Designing a minibinder against a DUF1499 domain-containing protein

The surface this binder covers is made mostly of loops and short stretches of strand, where aromatic and other nonpolar side chains lie among charged ones. It belongs to a DUF1499 domain-containing protein from Alphaproteobacteria, and the binder is a helical protein of 75 residues. Every structure here, and everything said about binding, comes from computational prediction rather than measurement.

Target sequence: MIMRNKPMLLDFQTIPGKRKPNSALALPGHATRTDADLESPIFPATVQQVRDAVVSIASREPRTHLLHLDREAMQAEFEQTSKVFRFPDKITVAFEAVDATHATLSIYSRAKLGYYDFGVNRKRVQRWLSELREMLGSANA

Starting binder sequence: DIVKALSKLKRELFERLPQAKNKKEALEILKEMKKKMMKEFDKQVLKQGISEEEKEEILAEIYQFFDVMEELILQ

Structure prediction before any mutation:
């Protein structure tokens, strides 16, 4: 069996509650988990529009490329590497429709190596959420 | 530029580490190279108009790299 030919999807329920300080987890406000680092808003956009916006944001990020996009599971994964040492961070995004005109997402951004990231992953998630708000607006605005 | 300067020191580290005969020597090389990199980082920051965000990112990856290397040597 060749597992590398079919990308593994992340089950966000399996993400540990106690995590190394080299990650950031954003979840929607309706999520049953209470241990997210950040709250993802609901956007007045279709799930496809949210997906396309994330892909656009990632394409403009330095040293960032798409590893896979599963349109049926509505999950994407990206890798961003650091400038000097090429440290790999993984960013996994799961998209979720709230209704026909509203959607949200979960984001898990984490370093693959080491223990401390000095807030890099948290700042990345905050930046991506801020850019999404600018592109798509906010449901409560 | 700061990326090229630090990358040169990264190359020096990888040239020197295989010469270590034991873990103690490897850790001494790592400690010396970390000091060299921090000194070079400080020099390049004073020399160039680097944004605060870029300074923080590069500093973070220096610490992350040496923490990982130390962990690998101690395994």
């Amino acid at each position: 069996m060749i597992m590398r030919n079919k990308p593994m999807l992340l089950d966000f329920q399996t993400i540990p509650g106690k995590r190394k300080p080299n990650s950031a987890l954003a979840l929607p406000g309706h999520a049953t988990r209470t241990d997210a680092d950040l709250e993802s808003p609901i956007f007045p956009a279709t799930v496809q529009q949210v997906r396309d916006a994330v892909v656009s944001i990632a394409s403009r990020e330095p040293r960032t490329h798409l590893l896979h996009l599963d349109r049926e599971a509505m999950q994407a994964e990206f890798e961003q590497t650091s400038k000097v040492f090429r440290f790999p961070d993984k960013i996994t995004v799961a998209f979720e429709a709230v209704d026909a005109t509203h959607a949200t997402l979960s984001i898990y951004s984490r370093a693959k190596l080491g223990y401390y990231d000095f807030g890099v992953n948290r700042k990345r998630v905050q930046r991506w959420l801020s850019e999404l708000r600018e592109m798509l607006g906010s449901a409560n605005a | 530029d700061i990326v090229k300067a630090l990358s040169k020191l990264k190359r020096e580290l990888f040239e020197r580490l295989p010469q270590a005969k034991n873990k103690k020597e490897a850790l001494e090389i790592l400690k010396e190279m970390k000091k060299k990199m921090m000194k070079e980082f400080d020099k390049q920051v004073l020399k160039q108009g680097i944004s605060e965000e870029e300074k923080e990112e590069i500093l973070a990856e220096i610490y992350q790299f040496f923490d990982v290397m130390e962990e690998l040597i101690l395994q």

Each design makes one or two swaps in the parent, meaning the leading binder at that point, and is compared with it. Swaps always name binder residues. The first parent is the starting binder, which meets the target mainly through helix 3, with help from helices 1 and 2.

1. Problem: M37R and F65Y are made together. M37, in helix 2, rests against the target's F85, and F65, in helix 3, touches the target's F85 and F87. How does the design fare? Solution: Predicted affinity is far lower, and both swaps are dropped. No reliable binding pose emerges. Adding a charge and a hydroxyl beside nonpolar rings may be costly, but neither swap can be blamed individually.

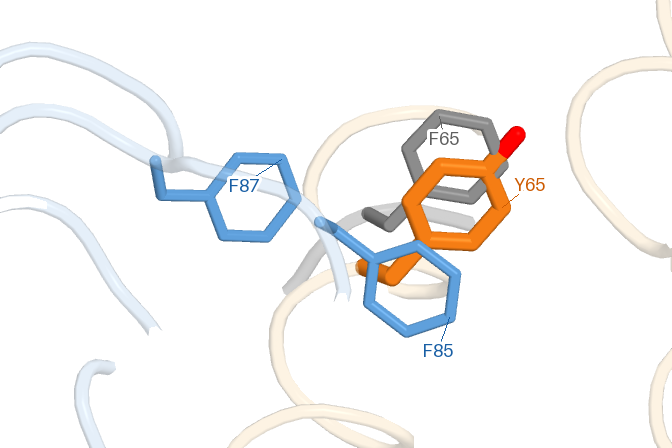
F65Y is shown near the target's F85 and F87, with the old side chain gray, the new one orange and target residues blue. Throughout, dashed lines are the polar contacts of just the one model drawn; a bond that most other predictions lack is treated as absent in the text.

2. Problem: Y63F removes the hydroxyl from a helix 3 ring that lies against the target's F118. Does it matter? Solution: Predicted affinity is about the same, so the parent stays. F63 still meets the target's F118, suggesting that the hydroxyl contributes little.

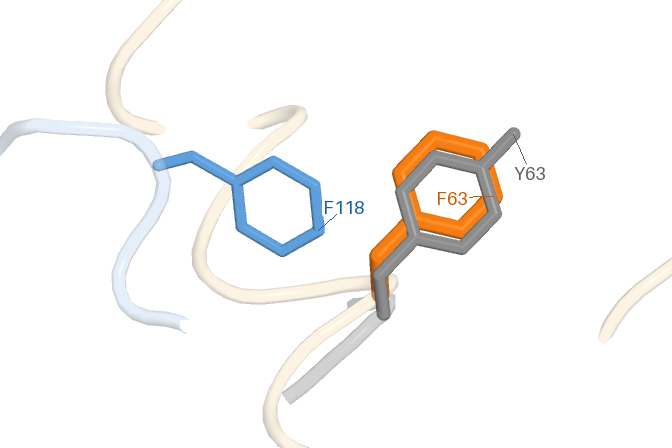
Y63F is shown with the target's F118.

3. Problem: F65I puts an aliphatic side chain in place of the ring touching the target's F85 and F87. What follows? Solution: The design is predicted to bind more weakly and is set aside. I65 reaches both rings, but the binder's K10 loses its hydrogen bond to the backbone of target V84, and the binder's I62 loses contact with target F85. Isoleucine branches close to the backbone, a shape that may fit poorly here.

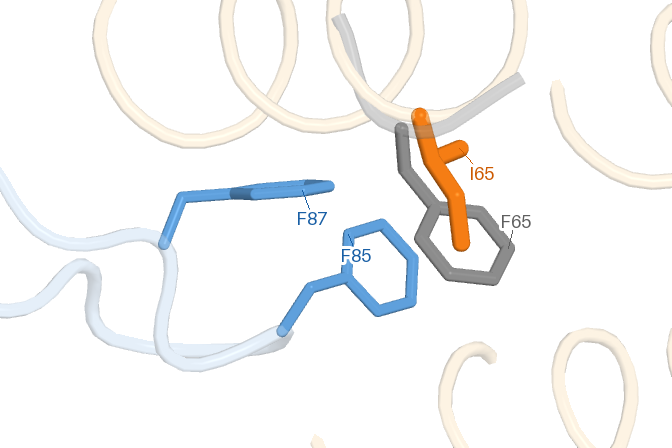
F65I is shown with the target's F85 and F87.

4. Problem: Q64H replaces a helix 3 glutamine that touches the target's F87 and D117. What does histidine do here? Solution: Predicted affinity decreases, and the swap is not kept. H64 stays against target D117 and hydrogen-bonds to the backbone of target L113, while the binder's D67 gains a bond to the backbone of target Y115. Contact with target F87 disappears, however, and that loss may outweigh the new bonds.

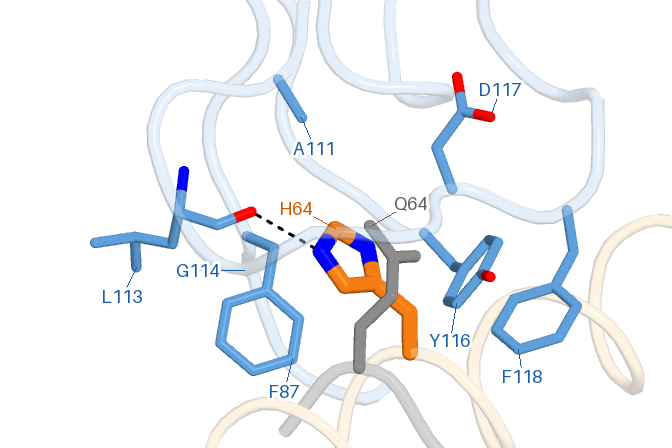
Q64H is shown among target residues including F87, L113 and D117.

5. Problem: E61K comes with V68T, both in helix 3. E61 lies along the target's S82 to F85, hydrogen-bonding to S82 and to the backbone of K83, V84 and F85. V68 touches the target's F87 and L113. What is the result? Solution: The predicted effect is strongly negative, and the parent stands. The binder cannot be placed with confidence. Lysine cannot accept hydrogen bonds from backbone NH groups as a carboxylate can, a plausible cause, though the polar threonine may also contribute.

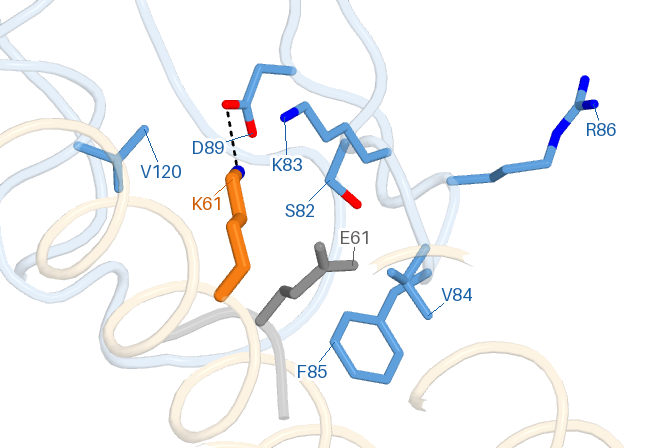
E61K is shown near target residues including S82, K83, V84 and F85.

6. Problem: V68A shortens the side chain that meets the target's F87 and L113. How does binding respond? Solution: Predicted affinity is lower, so valine stays. A68 touches the same residues but probably fills the space less fully. Farther away, the binder's V3 loses contact with target K83.

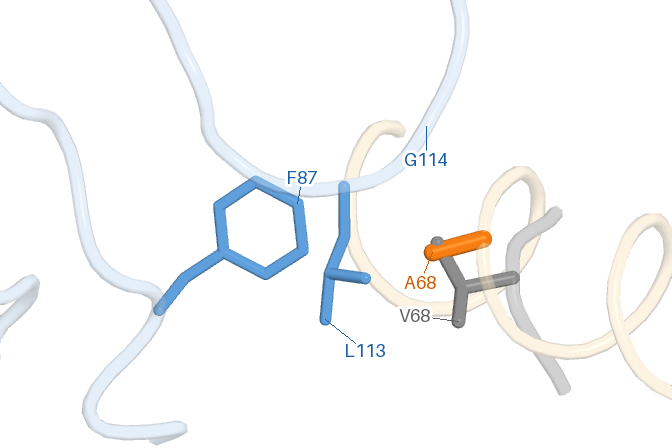
V68A is shown with the target's F87, L113 and G114.

7. Problem: E61D shortens the acid bonded to the target's S82 to F85 segment, and Y63L replaces the ring against the target's F118. What do they do together? Solution: This design is predicted to bind more tightly and becomes the parent, carrying both swaps. D61 preserves the hydrogen bonds, L63 still touches target F118, and the binder's E57 gains a salt bridge to target R63. A shorter acid may hold the segment with less flexibility, but the gain cannot be assigned to either swap alone.

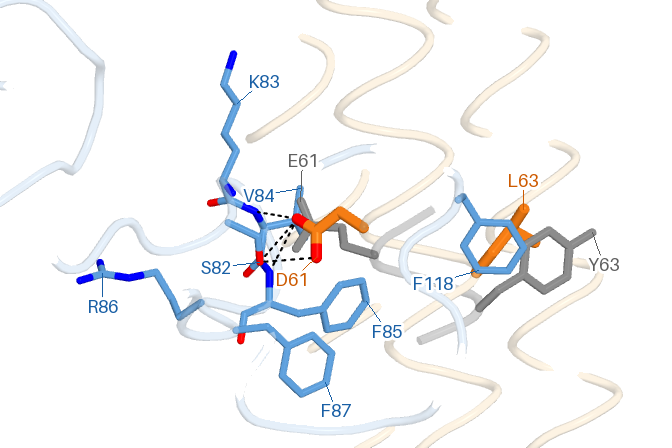
E61D and Y63L are shown with target residues including S82, V84, F85 and F118.

8. Problem: M37T places a small polar residue in helix 2, where methionine touches the target's F85. What happens? Solution: Predicted affinity hardly changes, and the parent is retained. T37 only grazes target F85, so the methionine contact appears dispensable.

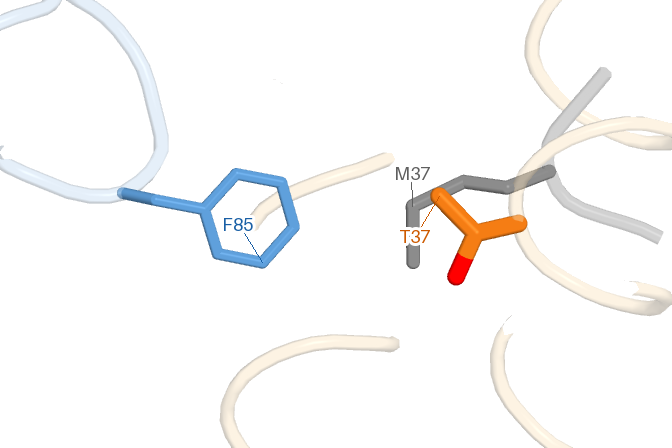
M37T is shown with the target's F85.

9. Problem: K10I is paired with Q64N. K10, in helix 1, touches target F85 and hydrogen-bonds to the backbone of target V84. In this parent, Q64 touches the target's F87 and F118 and bonds to the backbone of its L113. How does the pair perform? Solution: Predicted affinity decreases sharply, and neither swap is kept. I10 retains only target F85 and N64 only target F87, so both backbone bonds vanish. The binder's M37 contact and E57 salt bridge go too, although its E53 now pairs with target R127 and its A60 meets target F118. The lost bonds may explain the drop, but the swaps' shares are unknown.

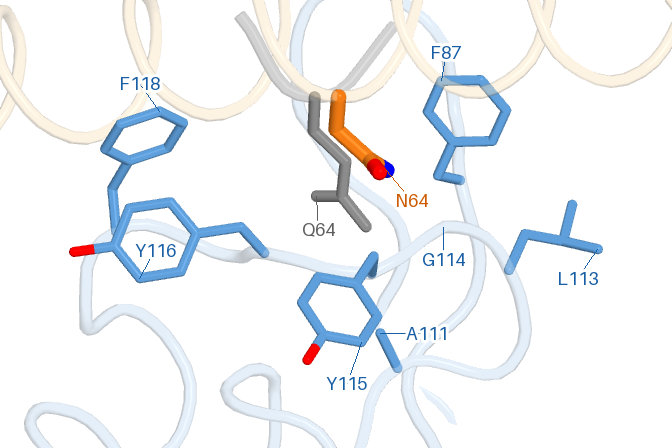
Q64N is shown among target residues including F87, L113 and F118.

10. Problem: E56D shortens a helix 3 acid that forms a salt bridge with the target's K123. Does its length matter? Solution: The predicted effect is neutral, leaving the parent in place. D56 makes the same bridge, probably because the flexible lysine can reach either acid.

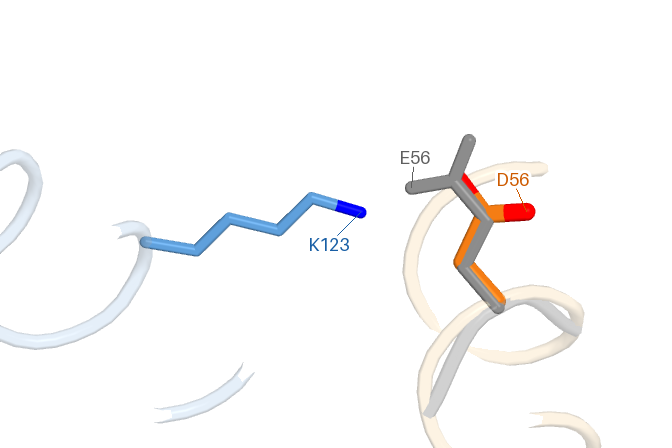
E56D is shown with the target's K123.

11. Problem: V3Q and D61Y arrive together. V3, in helix 1, touches the target's K83, and D61 hydrogen-bonds along the target's S82 to F85. What is the outcome? Solution: The design is predicted to bind far more weakly and is discarded. Its position on the target is uncertain. A bulky tyrosine probably cannot reproduce the carboxylate's bonds, though an effect of V3Q cannot be excluded.

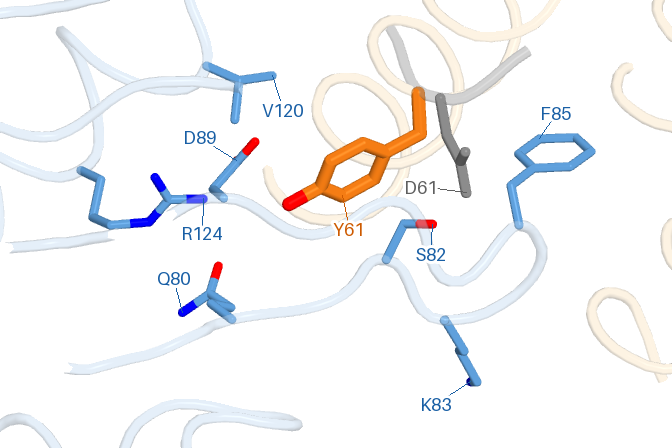
D61Y is shown near target residues including S82, K83 and F85.

12. Problem: Q64R brings a long, positive side chain to the position that touches the target's F87 and F118 and bonds to its L113 backbone. How does it compare? Solution: Predicted affinity increases, and this design is the new parent. R64 gives up the backbone bond but keeps both rings, touches target D117 and forms a salt bridge with target D89. The binder's E57 and I58 gain contacts with target K83 and V84, respectively, and its D67 bonds to the backbone of target Y116. Arginine seems suited to lying along the rings while delivering its charge to an acid.

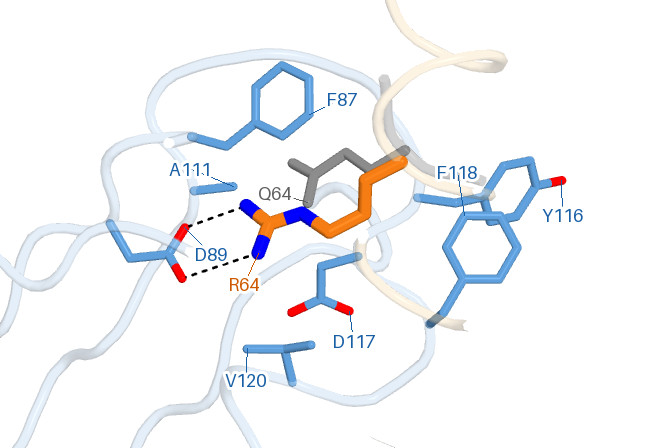
Q64R is shown among target residues including F87, D89, D117 and F118.

13. Problem: M69E adds a negative charge at a helix 3 position with no lasting target contact. What is the effect? Solution: Predicted affinity is essentially unchanged, and the swap is not adopted. E69 also stays clear of the target, which likely explains the result.

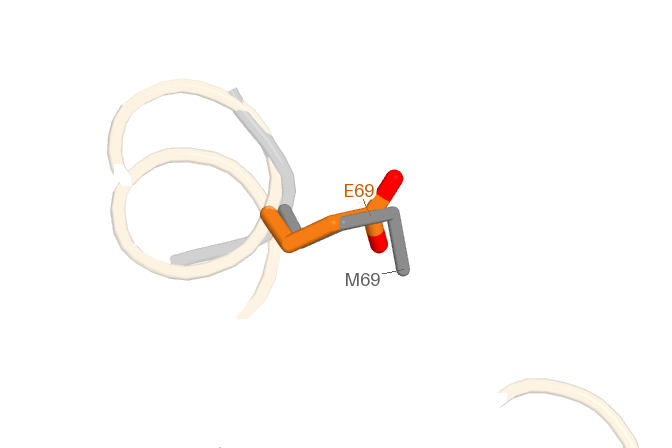
M69E is shown with no target residue close enough to draw.

14. Problem: F65L puts leucine in place of the ring touching the target's F85 and F87. How does it do? Solution: Predicted affinity is higher, so L65 joins the parent. It touches both rings, while the binder's D67 settles against target Y115 and F118 and its E54 against target K83. That lysine loses its contact with binder V3 and its backbone bond to binder D61. Leucine branches farther out than isoleucine and may fit the rings better, although the two were tried in different parents.

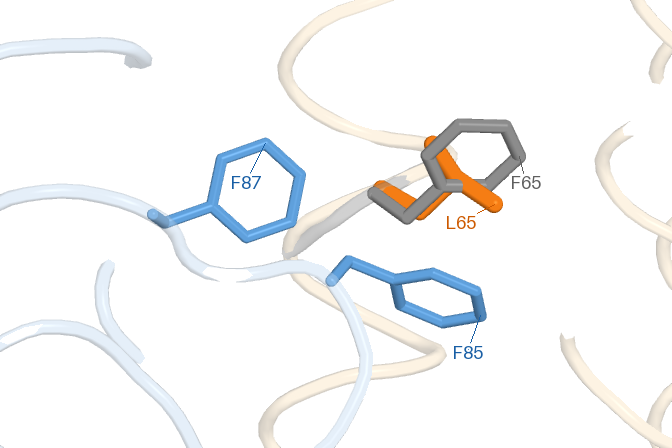
F65L is shown with the target's F85 and F87.

15. Problem: E71Q removes the charge from a residue near the end of helix 3 that touches the target's G114. What changes? Solution: The design is predicted to bind about as tightly as the parent, which stays. Q71 just brushes target Y115, suggesting that this peripheral charge matters little.

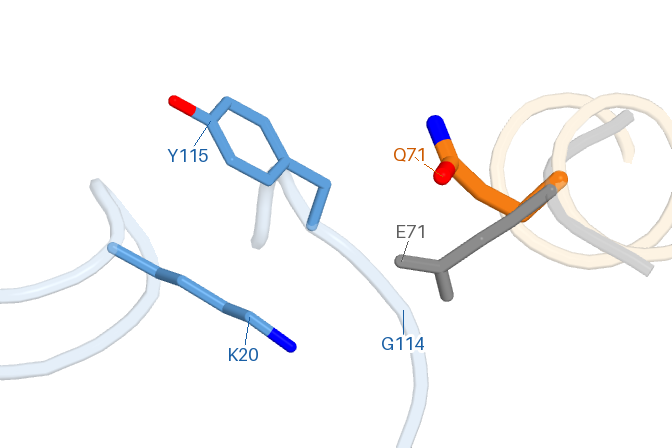
E71Q is shown with the target's K20, G114 and Y115.

16. Problem: L59R and A60I alter neighbors in helix 3. L59 has no persistent target contact, and A60 only skims the target's F118 and V120. What do larger side chains do? Solution: Predicted affinity stays roughly level, and neither is carried forward. R59 remains away from the target, while I60 rests on target F118. The binder's E71 gains a bond to the backbone of target G114, but its E56 loses the bridge to target K123, so gains and losses may cancel.

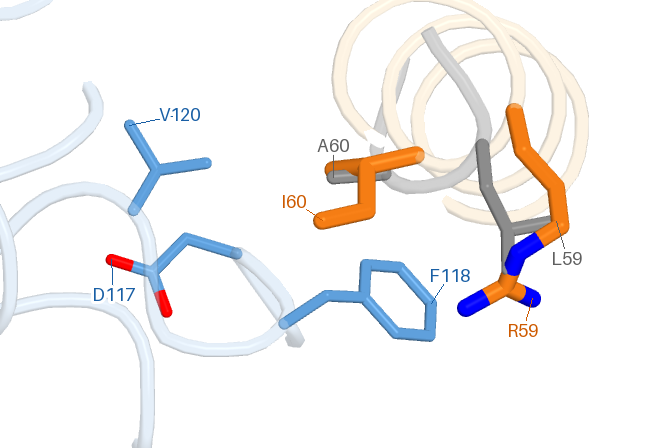
A60I and L59R are shown with the target's D117, F118 and V120.

17. Problem: E56W and I62F introduce aromatic rings into helix 3. E56 pairs with the target's K123, and I62 makes slight contact with the target's F85. How does this design compare? Solution: Predicted affinity is much lower, and the parent remains. W56 lies against the target's G119, V120 and K123 without a salt bridge, F62 still only grazes target F85, and the binder's L6 loses contact with target V84. The previous design lost the same bridge without a net penalty, so added bulk may be responsible, though the contacts do not settle it.

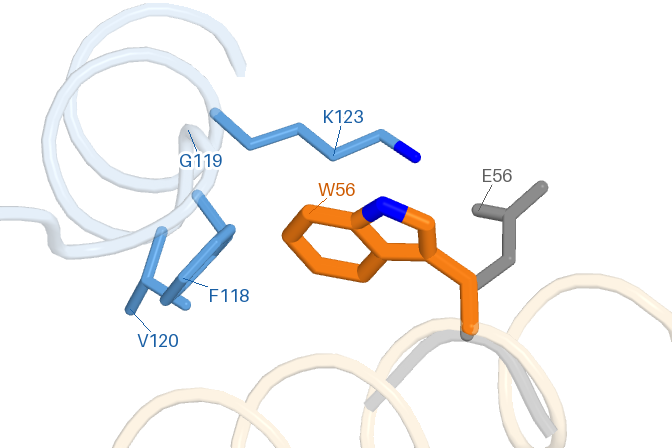
E56W is shown with the target's F118, G119, V120 and K123.

The best binder overall is design 14, which carries E61D, Y63L, Q64R and F65L. Its modelled interface is confident, and it is predicted to bind far more tightly than the starting binder.

Final binder sequence: DIVKALSKLKRELFERLPQAKNKKEALEILKEMKKKMMKEFDKQVLKQGISEEEKEEILADILRLFDVMEELILQ

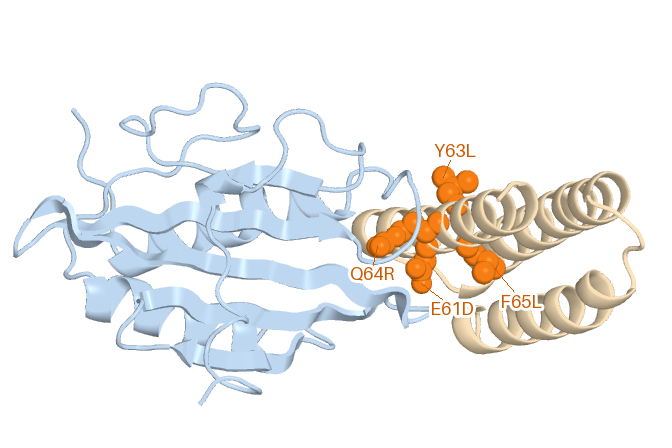
The final complex shows the target in pale blue and the binder in pale orange, with side chains that differ from the start as orange spheres.

The predictions favor an interface carried by helix 3. Binder position 61 suits an acid, aspartate in the final design, that hydrogen-bonds to the target's S82 and the neighboring backbone. Position 64 favors arginine, which spans the target's F87 and F118 and reaches its D89. The target's F85, F87 and L113 favor well-fitted nonpolar partners: leucine at binder position 65 and valine at 68. Leucine at 63 covers target F118, and aspartate at 67 bonds to the backbone of target Y115 and Y116. Binder positions 37, 69 and 71 tolerate the swaps tried singly, and 56 accepts either acid.

The predictions argue against isoleucine at binder position 65, histidine at 64 and alanine at 68. With less certainty, since the swaps came in pairs, they also discourage replacing the acid at 61, adding polar groups at 37 and 65 together, combining isoleucine at 10 with asparagine at 64, and placing large rings at both 56 and 62.